# Fitting a nanobody to a hydrophobic patch with an acidic rim

A surface that mixes oily side chains with carboxylates poses two problems at once: a binder has to cover the nonpolar groups without stranding the charged ones away from water. Here that surface belongs to a nucleotidyltransferase domain-containing protein from Candidatus Gottesmanbacteria bacterium, and the binder is a nanobody.

Target sequence: MLQKIDIDKKVKNKVLNFAKLLEKSGIKADKIILYGSHVKGKAADYSDIDLCVVSSLFARNSDYYFKKIWHLAAEIDTSLEPIPFTQQELVDKYSTLSYEIRKYGVRII

Starting nanobody: QVQLVESGGGLVQAGGSLRLSCAASGSIDRIVRWGWYRQAPGKQRELVAAIHLNGSTKYADSVKGRFTISRDNAKNTVYLQMNSLKPGDTAVYYCNLFYKYLGRYNHYWGQGTQVTVSS

Predicted starting complex, target first:
Amino acid sequence: MLQKIDIDKKVKNKVLNFAKLLEKSGIKADKIILYGSHVKGKAADYSDIDLCVVSSLFARNSDYYFKKIWHLAAEIDTSLEPIPFTQQELVDKYSTLSYEIRKYGVRII
Amino acid sequence: QVQLVESGGGLVQAGGSLRLSCAASGSIDRIVRWGWYRQAPGKQRELVAAIHLNGSTKYADSVKGRFTISRDNAKNTVYLQMNSLKPGDTAVYYCNLFYKYLGRYNHYWGQGTQVTVSS
Repeated sequence: MLQKIDIDKKVKNKVLNFAKLLEKSGIKADKIILYGSHVKGKAADYSDIDLCVVSSLFARNSDYYFKKIWHLAAEIDTSLEPIPFTQQELVDKYSTLSYEIRKYGVRII
Repeated sequence: QVQLVESGGGLVQAGGSLRLSCAASGSIDRIVRWGWYRQAPGKQRELVAAIHLNGSTKYADSVKGRFTISRDNAKNTVYLQMNSLKPGDTAVYYCNLFYKYLGRYNHYWGQGTQVTVSS
């Protein structure tokens, strides 16, 4: 992935804390990739911190894991917007969201 | 495949109220996040309010305490109740759907509805 935008240190720290909480809760993320406005350098105060969280765990029980990782993210900061992906979903060539993440995303984990 | 029906915009006096609706249908397995965004002339599009699958909500600081987002899961509809409207709230308001269909995440934008607040 190519990265050309400096990521706010506070945003990076929130993501790192989120990753620690995920692991403590039994969800080891293979990758956490920041995308959206923060990688385009135009984040406003009300901007979401959009995160692609990659784990093979999300291949099953995806609704359960979506709700769980969302709850855990809110314990860190309510601006965090995590989306569970499998690696297969991330490389899906027919998904415009996956293309955006692969092209412009900044991997934090 | 996806349809959004936005309604509720219009002209209102400052201090008044409007309620926006956004009803979704079509090729959707699950709506993950519903948001309302707005764009005033010469300005960038900004988030107004969003509601997530888990029920949590977010608001722009400029509308906090005045606007309320809610959803009716049975009708697949999200509402934005806008109270104490100000001329600065004048904009085109867009419904944005973040949803999953056949294992893929998608975004869909409504066509927008004009809200005009006169002094």

Each variant is compared with the parent sequence, meaning the best design so far. All structures and outcomes are computed predictions, and none has been checked by experiment. Residues are numbered sequentially along each chain, not by an antibody scheme.

## 1. R33E/N54I

With R33E/N54I, the modelled interface deteriorates sharply. In the parent sequence, Arg33 of CDR1 forms a salt bridge with target Glu81, and Asn54 of CDR2 rests against target Trp70. The variant cannot be placed reliably on the target. Repulsion from Glu81 is a plausible cause, but the two changes are not separated here.

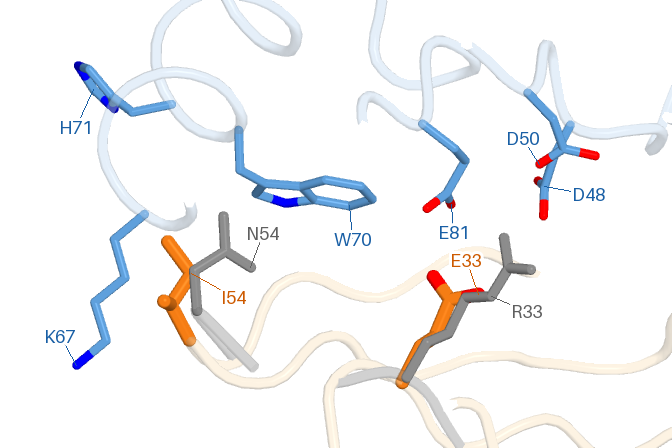
R33E/N54I overlaid on the parent's binding position near target Asp48, Trp70 and Glu81, with old side chains gray, new ones orange and target residues blue. Dashes in these pictures mark polar contacts in a single prediction; the text counts only contacts that most of the models share.

## 2. H52K

H52K is predicted to strengthen binding and is carried forward. His52 in CDR2 lies against target Trp70 and hydrogen-bonds to it. Lysine keeps the packing, bonds instead to the backbone of target Thr78, and forms a salt bridge with Glu81. Binder Lys58 gives up those same two links, so position 52 may simply be better placed to supply the charge. Elsewhere, binder Arg30 gains contact with target Phe66, and binder Leu53 leaves target Lys67.

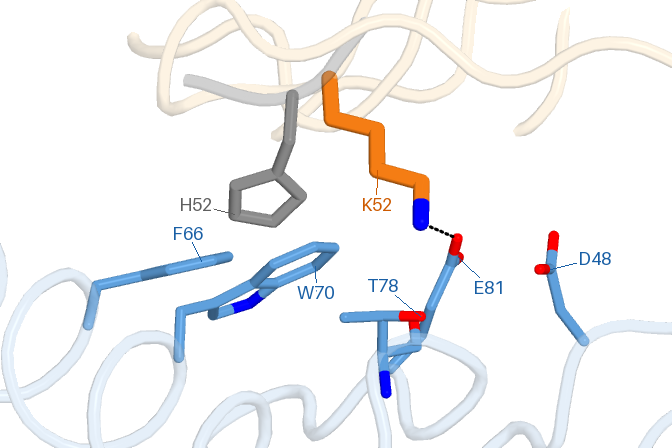
H52K with target Trp70, Thr78 and Glu81.

## 3. V32K/Y105P

Predicted binding is greatly reduced by V32K/Y105P. Val32 in CDR1 touches target Phe66, while Tyr105 in CDR3 nestles among target Phe66, Ile83, Phe85 and Leu97 and hydrogen-bonds to the Pro84 backbone. No dependable bound structure emerges for the variant. Either a charge beside this nonpolar patch or the replacement of a large ring by rigid proline could be responsible.

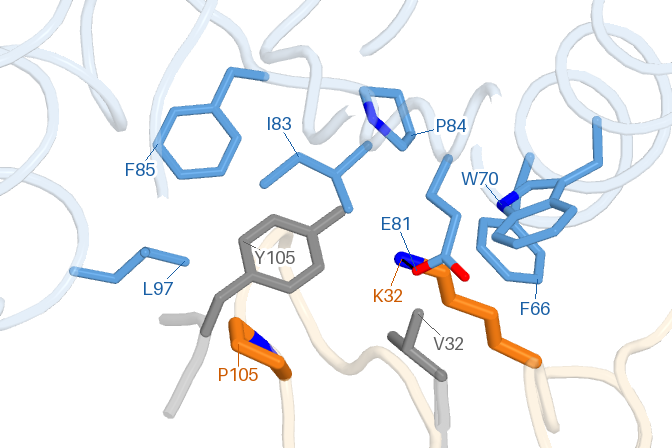
V32K/Y105P with target Phe66, Ile83, Pro84, Phe85 and Leu97.

## 4. L53I/G103R

The modelled interface improves with L53I/G103R, and both changes join the parent sequence. In CDR2, Leu53 contacts target Phe66, whereas isoleucine reaches Trp70 as well. In CDR3, Gly103 only grazes target Glu89, whereas arginine lies against it. Binder Lys52 also settles against target Glu81. Fuller aromatic coverage and a positive charge near an acid could both help, but neither change can be credited alone.

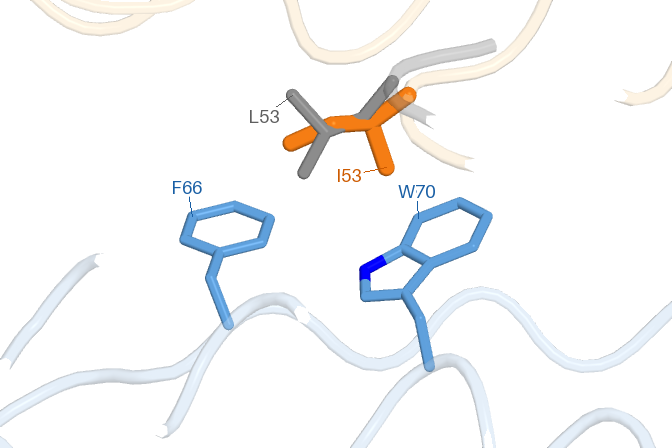
L53I with target Phe66 and Trp70.

## 5. N54R/Y105V

N54R/Y105V is predicted to weaken binding severely. Binder Asn54 only brushes target Trp70 at this stage, while Tyr105 covers the hydrophobic patch. Valine is nonpolar but short and has no hydroxyl, which makes the lost tyrosine the likelier cause. The variant's position on the target is uncertain, however, and Arg54 may contribute.

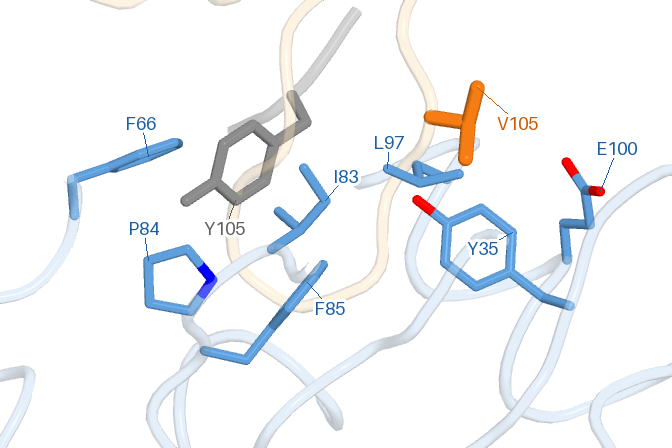
Y105V overlaid on the parent's binding position near target Phe66, Ile83, Pro84, Phe85 and Leu97.

## 6. R104N

R104N reduces predicted binding. Arg104 in CDR3 forms a salt bridge with target Asp92 and stretches along Tyr94 and Ser95 in the same loop. Asparagine makes only glancing contact with Asp92 and Ser95, apparently lacking both the reach and the charge for this site.

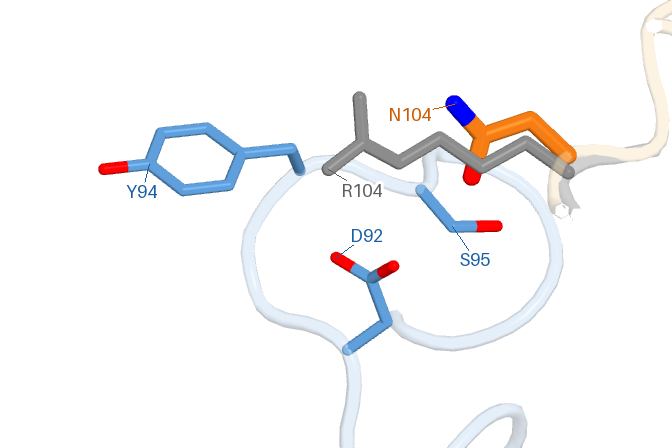
R104N with target Asp92, Tyr94 and Ser95.

## 7. V32F

With V32F, the modelled interface deteriorates markedly. Binder Val32 sits against target Phe66 and Trp70. Phenylalanine keeps Phe66 but exchanges Trp70 for Ile83. That exchange alone does not explain so large a loss; the ring may be too bulky for the space that valine occupies.

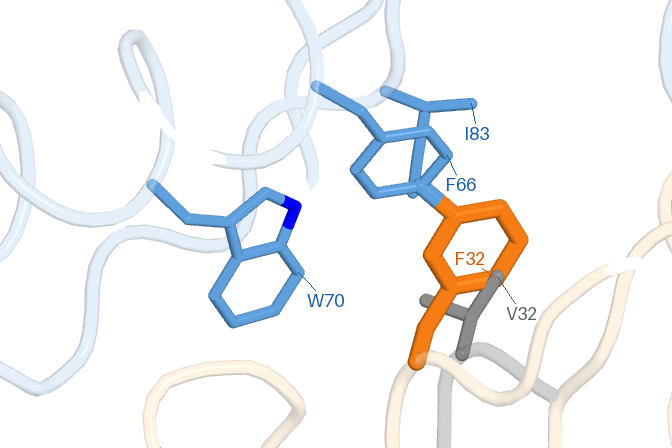
V32F with target Phe66, Trp70 and Ile83.

## 8. R104Q

R104Q is predicted to weaken binding. The binder loses its salt bridge to target Asp92, and glutamine merely skims Asp92, Tyr94 and Ser95. It is longer than asparagine, so a little extra reach does not seem enough to make a neutral amide a substitute for arginine.

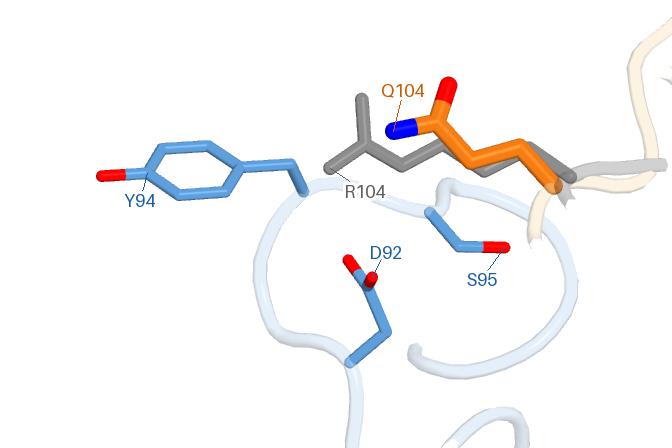
R104Q beside target Asp92, Tyr94 and Ser95.

## 9. R104E

Predicted binding falls steeply with R104E. The binder's packing against target Tyr94 and Ser95 disappears, and a carboxylate now sits close to Asp92. Turning attraction into repulsion probably explains why this costs more than either neutral amide.

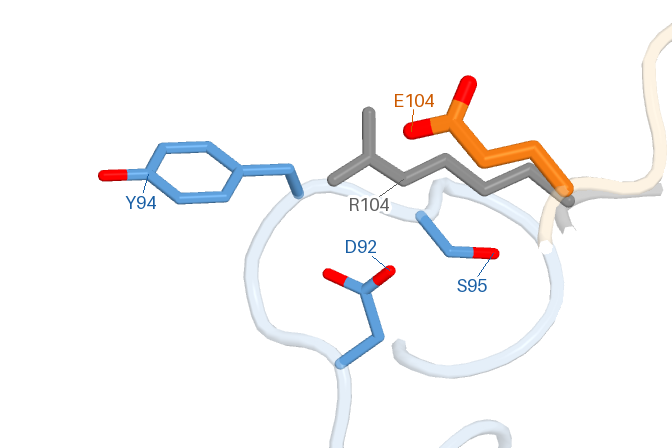
R104E near target Asp92, Tyr94 and Ser95.

## 10. R30E

The modelled interface deteriorates with R30E. Arg30 in CDR1 pairs with target Asp63 and leans on Phe66. Glutamate loses those interactions and brings a like charge near Asp63, a probable source of the penalty. The salt bridge between binder Lys100 and target Glu89 is also lost, so the effect may not be purely local.

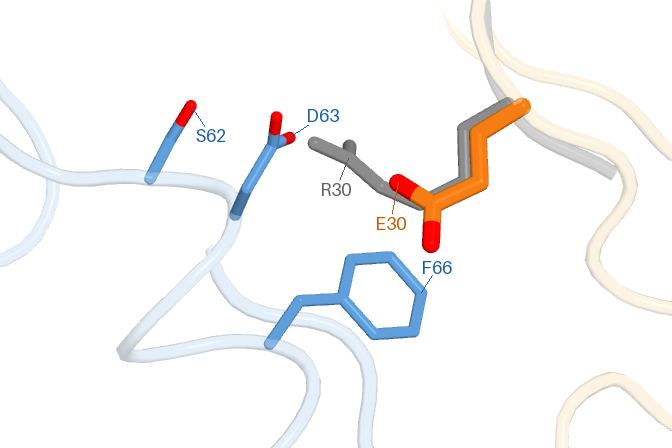
R30E with target Ser62, Asp63 and Phe66.

## 11. R33L/R104K

R33L/R104K greatly reduces predicted binding. Binder Leu33 hardly reaches target Glu81, the former salt-bridge partner of Arg33. Binder Lys104 still contacts target Asp92, but without arginine's salt bridge or its packing against Tyr94 and Ser95. A renewed pairing of binder Lys58 with Glu81 does not make up the difference. How the loss divides between the two changes is unknown.

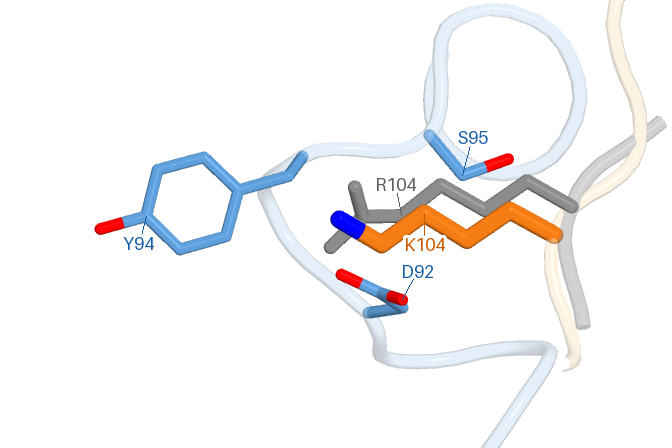
R104K with target Asp92, Tyr94 and Ser95.

## 12. R33E

On its own, R33E is predicted to weaken binding. The salt bridge to target Glu81 gives way to a carboxylate near both Asp48 and Glu81, which presumably repel it, although binder Lys58 picks up Glu81. The loss is smaller than with R33E/N54I, but the parent sequence differs, so the gap cannot be assigned to N54I.

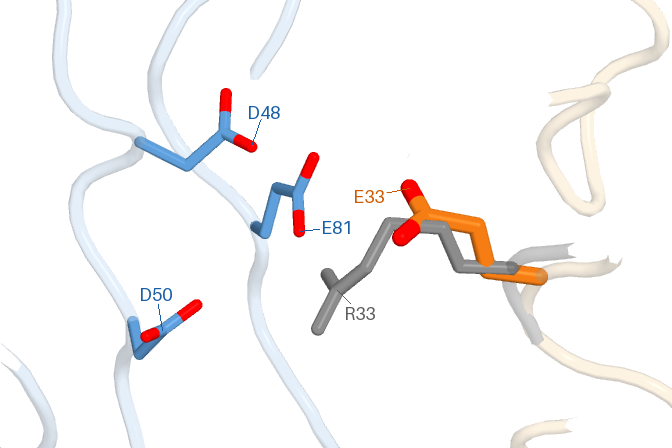
R33E with target Asp48, Asp50 and Glu81.

## 13. V32S

V32S makes the modelled interface deteriorate severely. Binder Val32 offers a nonpolar surface to target Phe66 and Trp70, and with small, polar serine there is no trustworthy placement of the nanobody. Together with V32F, this suggests that the position needs both hydrophobicity and a compact shape.

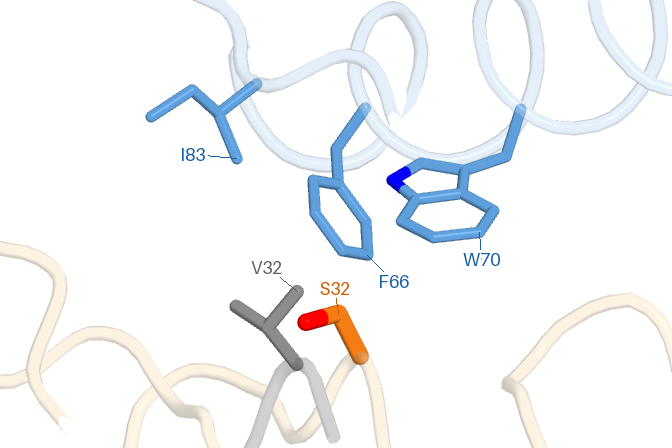
V32S with target Phe66, Trp70 and Ile83.

## 14. R30I

Predicted binding is improved by R30I, which enters the parent sequence. Isoleucine gives up the salt bridge to target Asp63, keeps contact with Phe66 and adds Ser62. An exposed ion pair competes with water, so nonpolar packing may be worth more here. In that light, R30E probably suffers more from its negative charge than from the missing bridge.

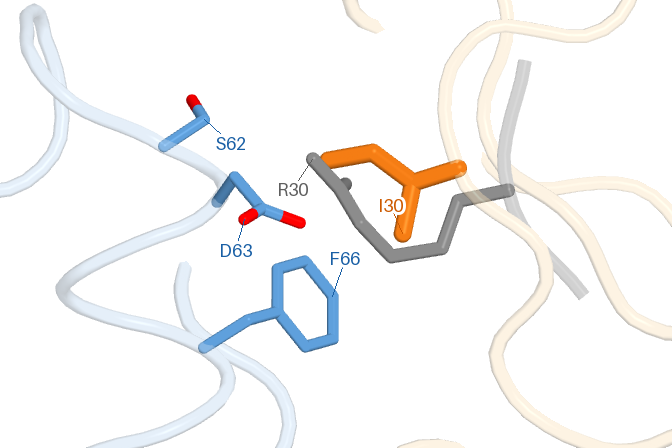
R30I with target Ser62, Asp63 and Phe66.

## 15. Y105D

Y105D is predicted to weaken binding drastically. It removes the binder ring that spans target Phe66, Ile83, Phe85 and Leu97, and the resulting complex is too uncertain for new contacts to be read. This single change shows that the position is sensitive in its own right, probably because a short, charged side chain cannot cover a nonpolar patch.

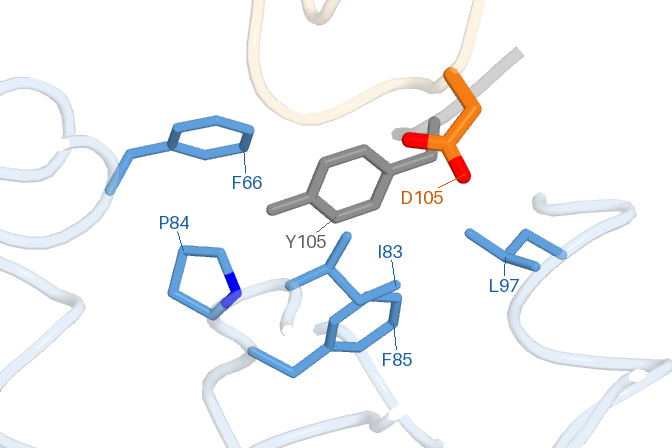
Y105D with target Phe66, Ile83, Pro84, Phe85 and Leu97.

## 16. K100I/R104Y

With K100I/R104Y, predicted binding is much reduced. CDR3 loses the salt bridges from Lys100 to target Glu89 and from Arg104 to target Asp92. Instead, Ile100 meets target Phe66, while Tyr104 hydrogen-bonds to Asp92 and touches Ser95. Binder Arg103 leaves Glu89 to bond with target Ser62 and the Phe58 backbone, and binder Phe98 loses target Leu97. The new contacts apparently cannot replace the charge pairs, though neither change is tested alone.

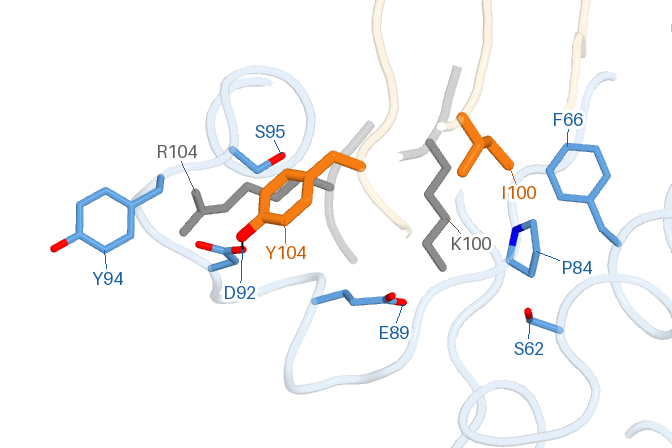
K100I/R104Y with target Phe66, Glu89, Asp92, Tyr94 and Ser95.

## The resulting design

The best design overall is variant 14, which carries R30I/H52K/L53I/G103R. Its predicted binding is greatly improved over the start, and its interface is modelled with moderate confidence.

Final nanobody: QVQLVESGGGLVQAGGSLRLSCAASGSIDIIVRWGWYRQAPGKQRELVAAIKINGSTKYADSVKGRFTISRDNAKNTVYLQMNSLKPGDTAVYYCNLFYKYLRRYNHYWGQGTQVTVSS

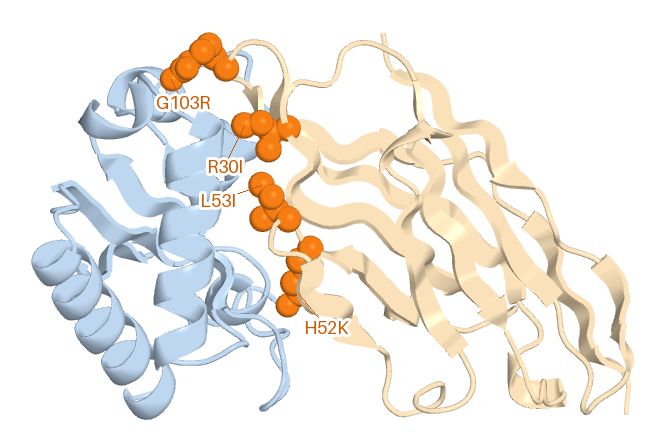
The final complex, with the target pale blue, the binder pale orange and the side chains of R30I/H52K/L53I/G103R as orange spheres.

## What this target wants from a binder

The predictions favor well-fitted nonpolar side chains over the hydrophobic patch. Binder Tyr105 covers target Phe66, Ile83, Phe85 and Leu97 and bonds to the Pro84 backbone, with binder Phe98, never varied, alongside. Around target Phe66 and Trp70, the preferred binder residues are compact and branched: Val32, Ile30 and Ile53, the last tested only together with Arg103.

At the acidic rim, the models mostly favor long, positive side chains. Binder Arg33, Lys52 and Lys58 serve the target's Asp48 and Glu81 region, binder Lys100 and Arg103 pair with target Glu89, and binder Arg104 combines a salt bridge to target Asp92 with loop packing. Position 30 is the exception, where isoleucine outperforms a salt-bridging arginine.

The predictions argue against acids at binder positions 30, 33, 104 and 105, neutral amides at 104, and a bulky ring or small polar group at 32. Every variant that gives up Tyr105 or Arg104 is predicted to bind less well.